# Refining a minibinder against a Streptomyces MazG-like protein

The target is a MazG-like family protein from Streptomyces.

Target sequence: MDGATWDGVHKLRDWLDSEGQAAAGDVRLLRVLKIGEEFGEAAEAITGVLGANPRKGNSHDWQDVEKELSDVIVTAMVALATITTDAAKVLDERVEHLIVRARGEELPETGTSDGVHSSE

Starting binder sequence: PNFTPQQRDVIEFIKRNLRKNRWLLEQGFGEAAERFVAGDLALIEEVKKSYFPPEQFAEVDRLANAQ

All structures and binding outcomes here are computed predictions, not measurements.

## 1. p.Phe13Ile, p.Lys20Asn, p.Phe36Tyr

With p.Phe13Ile, p.Lys20Asn and p.Phe36Tyr, the binder is predicted to bind about as well as the starting design, which remains the current lead. In its first helix, Ile13 keeps target Leu30, Leu33 and Lys34 but loses Glu37, while Asn20 gives up salt bridges to target Glu41 and Glu44. In its second helix, Tyr36 only grazes target Gly36 and Phe39. New contacts from binder Gln6 and Arg16 may compensate.

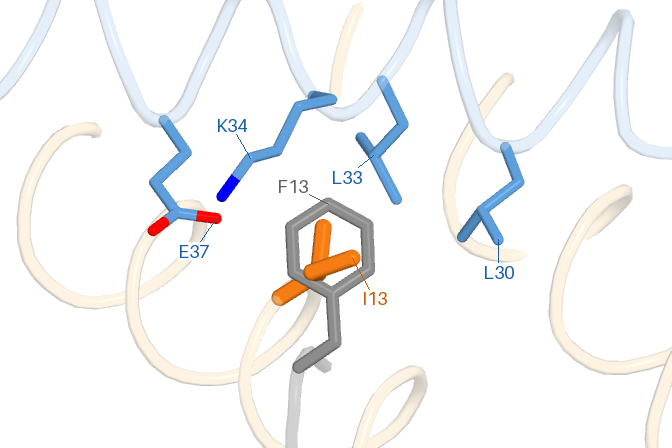
The p.Phe13Ile change, with the old side chain gray, the new one orange, and target Leu30, Leu33, Lys34 and Glu37 blue. Each close-up shows one of several predicted models, with close polar atoms joined by dashes; a bond that most other predictions lack is treated as absent in the text.

## 2. p.Phe13Tyr, p.Lys20Arg, p.Leu43Glu

Combining p.Phe13Tyr, p.Lys20Arg and p.Leu43Glu makes binding far less likely, by the model. The variant cannot be placed reliably, so its contacts are unknown. Binder Leu43 normally sits against target Leu29, Val32 and Leu33, and a carboxylate in that greasy patch is a plausible culprit, though the change is not isolated.

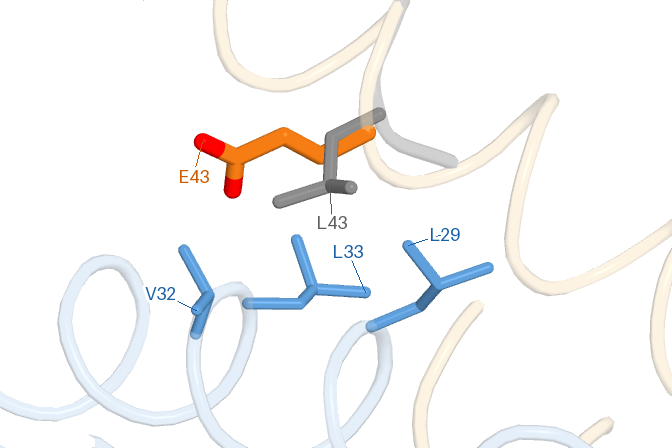
The p.Leu43Glu change, laid onto the earlier pose, beside target Leu29, Val32 and Leu33.

## 3. p.Lys20Glu

On its own, p.Lys20Glu leaves predicted binding essentially unchanged, and the current lead stays. The side chain still covers target Gly40, but trades its salt bridges to target Glu41 and Glu44 for a like charge near Glu44. Tolerance of a charge reversal suggests these bridges contribute little.

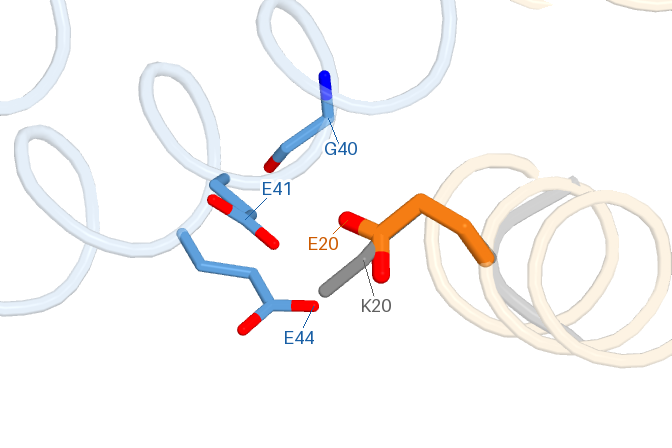
The p.Lys20Glu change beside target Gly40, Glu41 and Glu44.

## 4. p.Phe13Leu, p.Glu26Asp, p.Pro53Ala

The variant carrying p.Phe13Leu, p.Glu26Asp and p.Pro53Ala is predicted to bind better and becomes the current lead. Binder Leu13 meets the same target residues as the ring did, while positions 26 and 53 make no lasting contact. Binder Gln6 gains a hydrogen bond to the target's Glu19 backbone and touches its Gly20, and binder Arg16 settles against target Glu37. Leucine may let the helix seat more comfortably, but the credit belongs to the set.

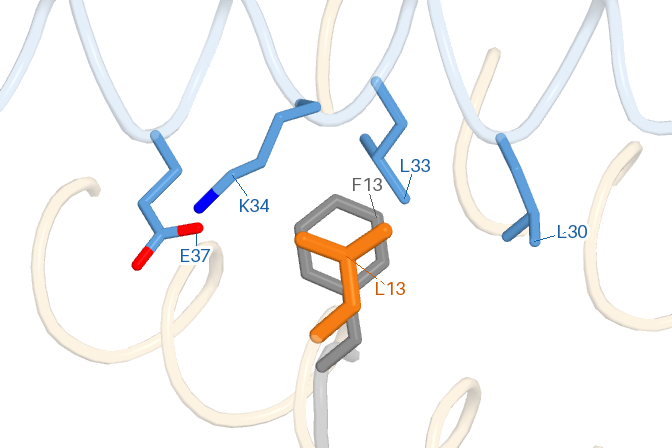
The p.Phe13Leu change among target Leu30, Leu33, Lys34 and Glu37.

## 5. p.Asp40Thr

Adding p.Asp40Thr makes the design more likely to bind, by the model, and it takes over as the current lead. On the binder's second helix, Asp40 brushes target Leu33 and Gly36, and Thr40 brushes only Leu33. Nearby, binder Glu46 gains target Leu29 and binder Val47 loses target Leu33. These small shifts explain little, though removing a charge beside a hydrophobic surface may help.

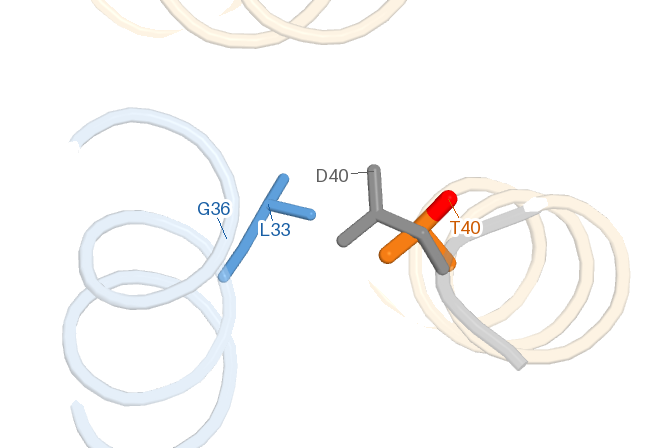
The p.Asp40Thr change near target Leu33 and Gly36.

## 6. p.Asn17Leu, p.Leu24Met, p.Tyr51Phe

Together, p.Asn17Leu, p.Leu24Met and p.Tyr51Phe give a variant predicted to bind worse, and they are dropped. Binder Leu17 cannot make asparagine's hydrogen bond to the target Glu37 backbone. Binder Phe51 keeps the ring's packing but loses the bonds to the backbone of target Gln21, Gly25 and Val27. Since binder Met24 still reaches target Phe39, the missing hydrogen bonds seem the likelier cause.

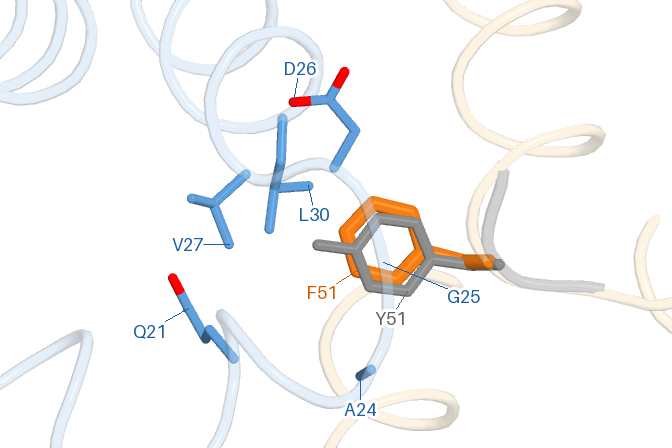
The p.Tyr51Phe change with target Gln21, Ala24, Gly25, Asp26, Val27 and Leu30.

## 7. p.Gln6Ile, p.Arg16His, p.Trp23Asn

By the model, p.Gln6Ile, p.Arg16His and p.Trp23Asn leave the design less likely to bind than the current lead. Binder Ile6 loses the backbone bond to target Glu19, and binder His16 replaces a salt bridge to target Glu37 with a hydrogen bond. Binder Asn23 bonds to target Glu44 but no longer covers Ala43, Glu44 and Thr47 as the indole did. Any of these losses could matter.

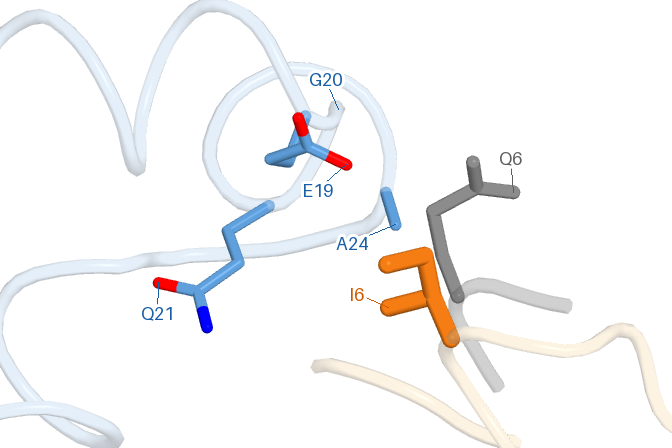
The p.Gln6Ile change beside target Glu19, Gly20, Gln21 and Ala24.

## 8. p.Leu13Phe, p.Glu46Gln, p.Ser50Asp

With p.Leu13Phe, p.Glu46Gln and p.Ser50Asp, the variant is predicted to bind far worse than the current lead. Binder Phe13 reaches target Glu37, while binder Asn17 loses its hold on that residue, and binder Gln46 loosens from target Leu29. Binder Asp50 keeps the backbone bond to target Asp26 and adds packing, but pressing a carboxylate against an acidic residue may be costly.

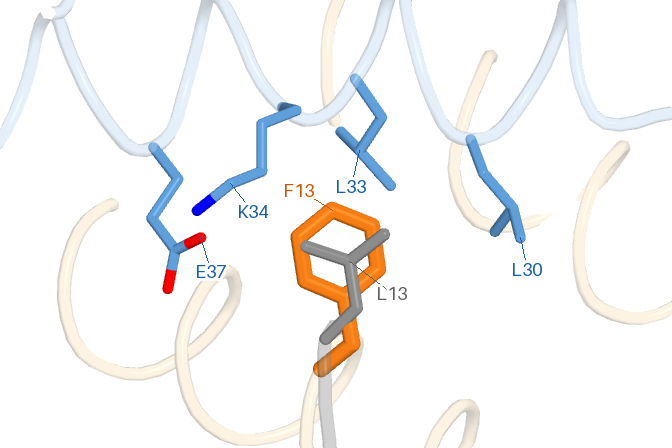
The p.Leu13Phe change against target Leu30, Leu33, Lys34 and Glu37.

## 9. p.Leu13Phe, p.Asp26Glu, p.Ala53Pro

Applying p.Leu13Phe, p.Asp26Glu and p.Ala53Pro worsens predicted binding, so the current lead stands. This undoes variant 4 while retaining binder Thr40, and of the three positions only 13 contacts the target. Once again the ring touches target Glu37 and binder Asn17 loses its backbone bond there, hinting that phenylalanine crowds its neighbor.

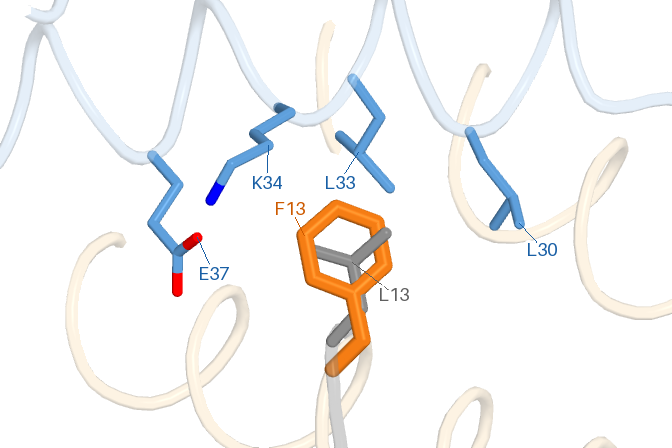
Target Leu30, Leu33, Lys34 and Glu37 around the p.Leu13Phe change.

## 10. p.Lys20Arg, p.Trp23Phe, p.Ser50Asn

A variant with p.Lys20Arg, p.Trp23Phe and p.Ser50Asn is far less likely to bind, by the model, and is set aside. In the binder, Arg20 keeps the salt bridges, Phe23 keeps the indole's partners, and Asn50 still bonds to the target Asp26 backbone. The bulkier asparagine may disturb its surroundings, since binder Tyr51 loses its bond to target Gln21, but the contacts hardly explain so large a drop.

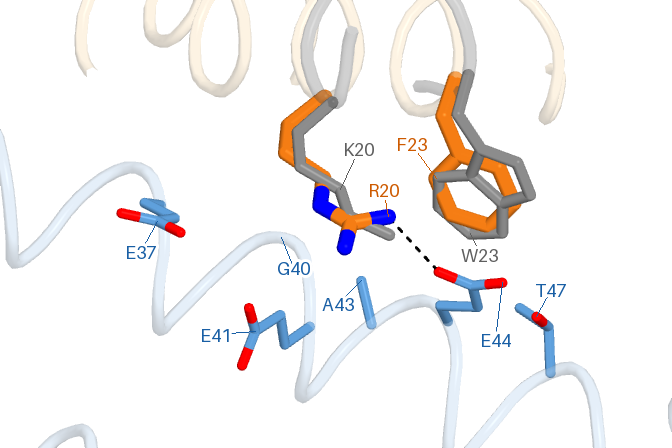
The p.Lys20Arg and p.Trp23Phe changes along target Glu37, Gly40, Glu41, Ala43, Glu44 and Thr47.

## 11. p.Arg16Tyr, p.Trp23Phe, p.Phe29Leu

Introducing p.Arg16Tyr, p.Trp23Phe and p.Phe29Leu gives a design predicted to bind much worse than the current lead. Binder Tyr16 rests on target Glu37 without a salt bridge, and Leu29 in the binder's loop loses a light touch on target Thr47. Binder Phe23 preserves its packing, so suspicion falls mainly on the other two changes.

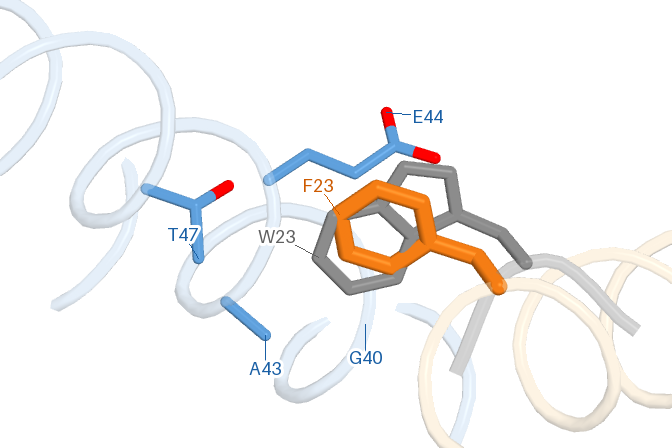
The p.Trp23Phe change over target Gly40, Ala43, Glu44 and Thr47.

## 12. p.Leu24Phe

The single change p.Leu24Phe makes binding less likely, by the model, and is not kept. Both side chains lie against target Phe39, so the contacts offer no explanation. Perhaps the rigid ring fits this spot less well than branched leucine.

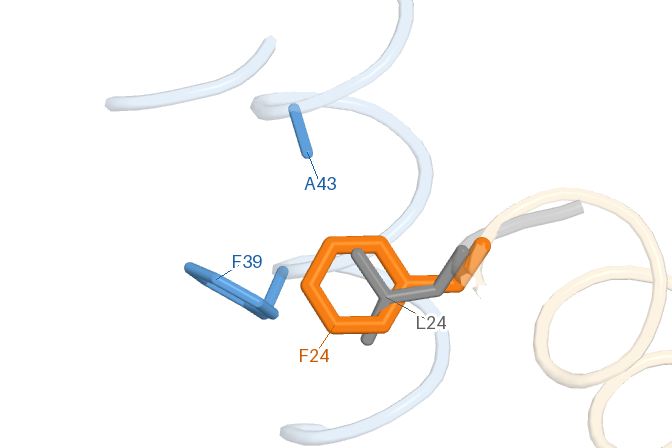
The p.Leu24Phe change next to target Phe39 and Ala43.

## 13. p.Arg19Lys, p.Trp23Phe, p.Ala32Gly

With p.Arg19Lys, p.Trp23Phe and p.Ala32Gly, the design is predicted to bind better, and all three enter the current lead. Binder positions 19 and 32 have no stable target contact, and its Phe23 still covers target Ala43, Glu44 and Thr47. Binder Phe36 gains target Gly36 as binder Glu46 leaves target Leu29, but the source of the improvement is unclear. Phenylalanine is evidently acceptable at 23, which points to its companion changes in variants 10 and 11.

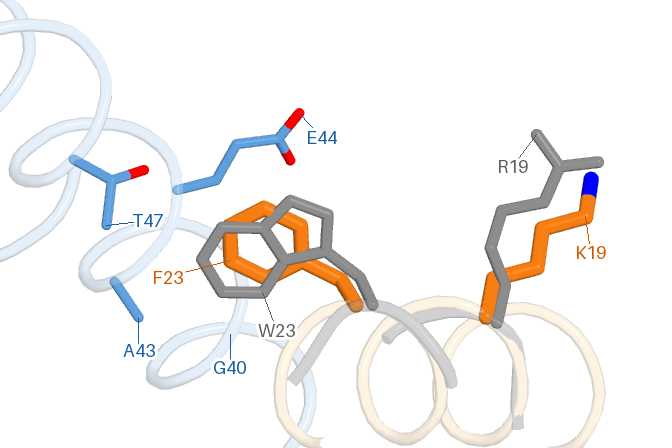
The p.Trp23Phe and p.Arg19Lys changes, with target Gly40, Ala43, Glu44 and Thr47.

## 14. p.Arg16Ala, p.Leu24Gln, p.Ile44Glu

After p.Arg16Ala, p.Leu24Gln and p.Ile44Glu, the variant is far less likely to bind than the current lead, by the model. Binder Ala16 forfeits the salt bridge to target Glu37. Binder Gln24 and Glu44 still touch target Phe39 and Leu33, respectively, but now put polar groups on hydrophobic side chains, probably at a desolvation cost.

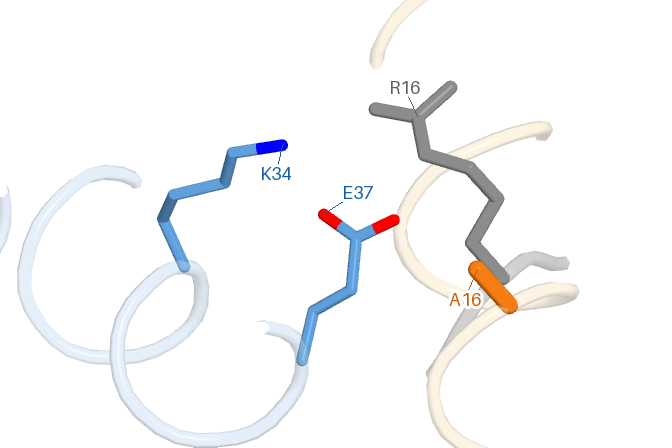
The p.Arg16Ala change near target Lys34 and Glu37.

## 15. p.Phe36Met, p.Ile44Tyr, p.Val47Ala

The combination of p.Phe36Met, p.Ile44Tyr and p.Val47Ala is predicted to bind far worse and is discarded. Binder Met36 keeps target Phe39 but uncovers Gly36, where the lack of a side chain suits a flat ring. Binder Tyr44 only skims target Leu33, and binder Ala47 scarcely reaches target Leu29 and Leu30. Looser packing along the second helix is the likely cause.

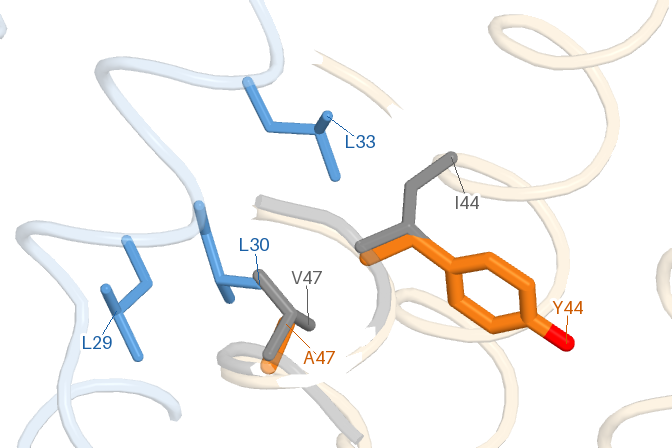
The p.Val47Ala and p.Ile44Tyr changes facing target Leu29, Leu30 and Leu33.

## 16. p.Leu24Phe, p.Phe29Leu, p.Phe36Met

By the model, p.Leu24Phe, p.Phe29Leu and p.Phe36Met make binding much less likely, and the current lead holds. Binder Phe24 spreads from target Phe39 onto Gly40 and Ala43, but binder Leu29 and Met36 lose target Thr47 and Gly36, respectively. Phenylalanine at 24 is unfavorable alone, and removing the other two rings probably deepens the loss.

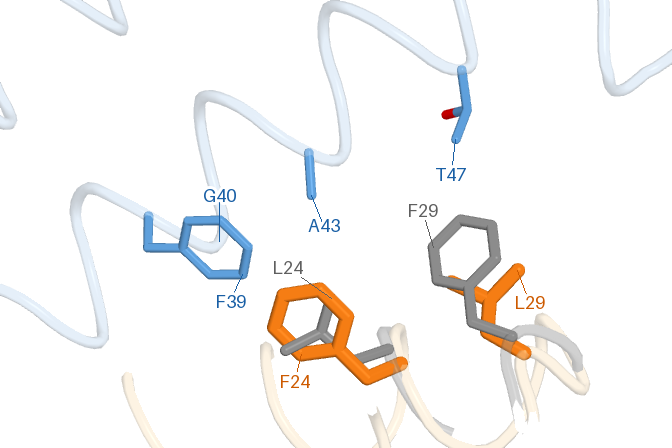
The p.Leu24Phe and p.Phe29Leu changes beside target Phe39, Gly40, Ala43 and Thr47.

## What this target wants from a binder

The best design is variant 13, which has a confidently modelled interface and is predicted to bind far better than the start. It carries p.Phe13Leu, p.Arg19Lys, p.Trp23Phe, p.Glu26Asp, p.Ala32Gly, p.Asp40Thr and p.Pro53Ala.

Final sequence: PNFTPQQRDVIELIKRNLKKNRFLLDQGFGEGAERFVAGTLALIEEVKKSYFAPEQFAEVDRLANAQ

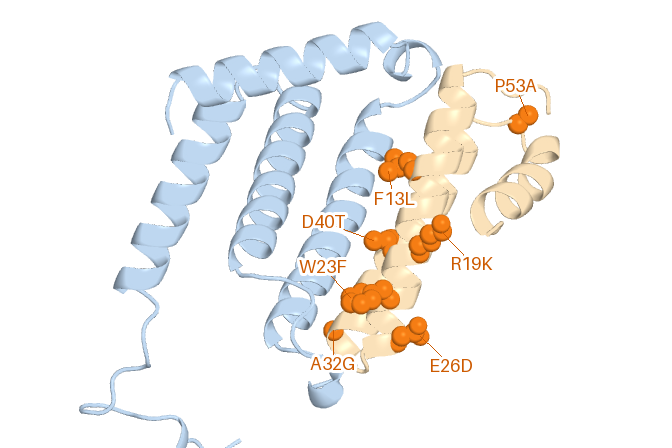
The final complex, with the target pale blue, the binder pale orange, and side chains that differ from the start as orange spheres.

The predictions favor an aliphatic binder face of Val10, Leu13, Leu43, Ile44 and Val47 over the target's Leu29, Leu30, Val32 and Leu33. Further along that target helix, they favor aromatic rings at binder positions 23, 29 and 36. The cleanest evidence, from single changes, supports leucine over phenylalanine at binder 24 and threonine over aspartate at binder 40.

Around this core, the favored designs keep the binder's Gln6, Asn17, Ser50 and Tyr51 hydrogen-bonded to the target backbone, and its Arg16 paired with target Glu37, although these preferences are inferred from combined changes. The charge at binder 20 appears to matter little. The predictions argue against putting charges on the leucine patch, shrinking the side chains that cover it, enlarging binder Ser50, or giving up backbone hydrogen bonds for plain hydrophobic contact.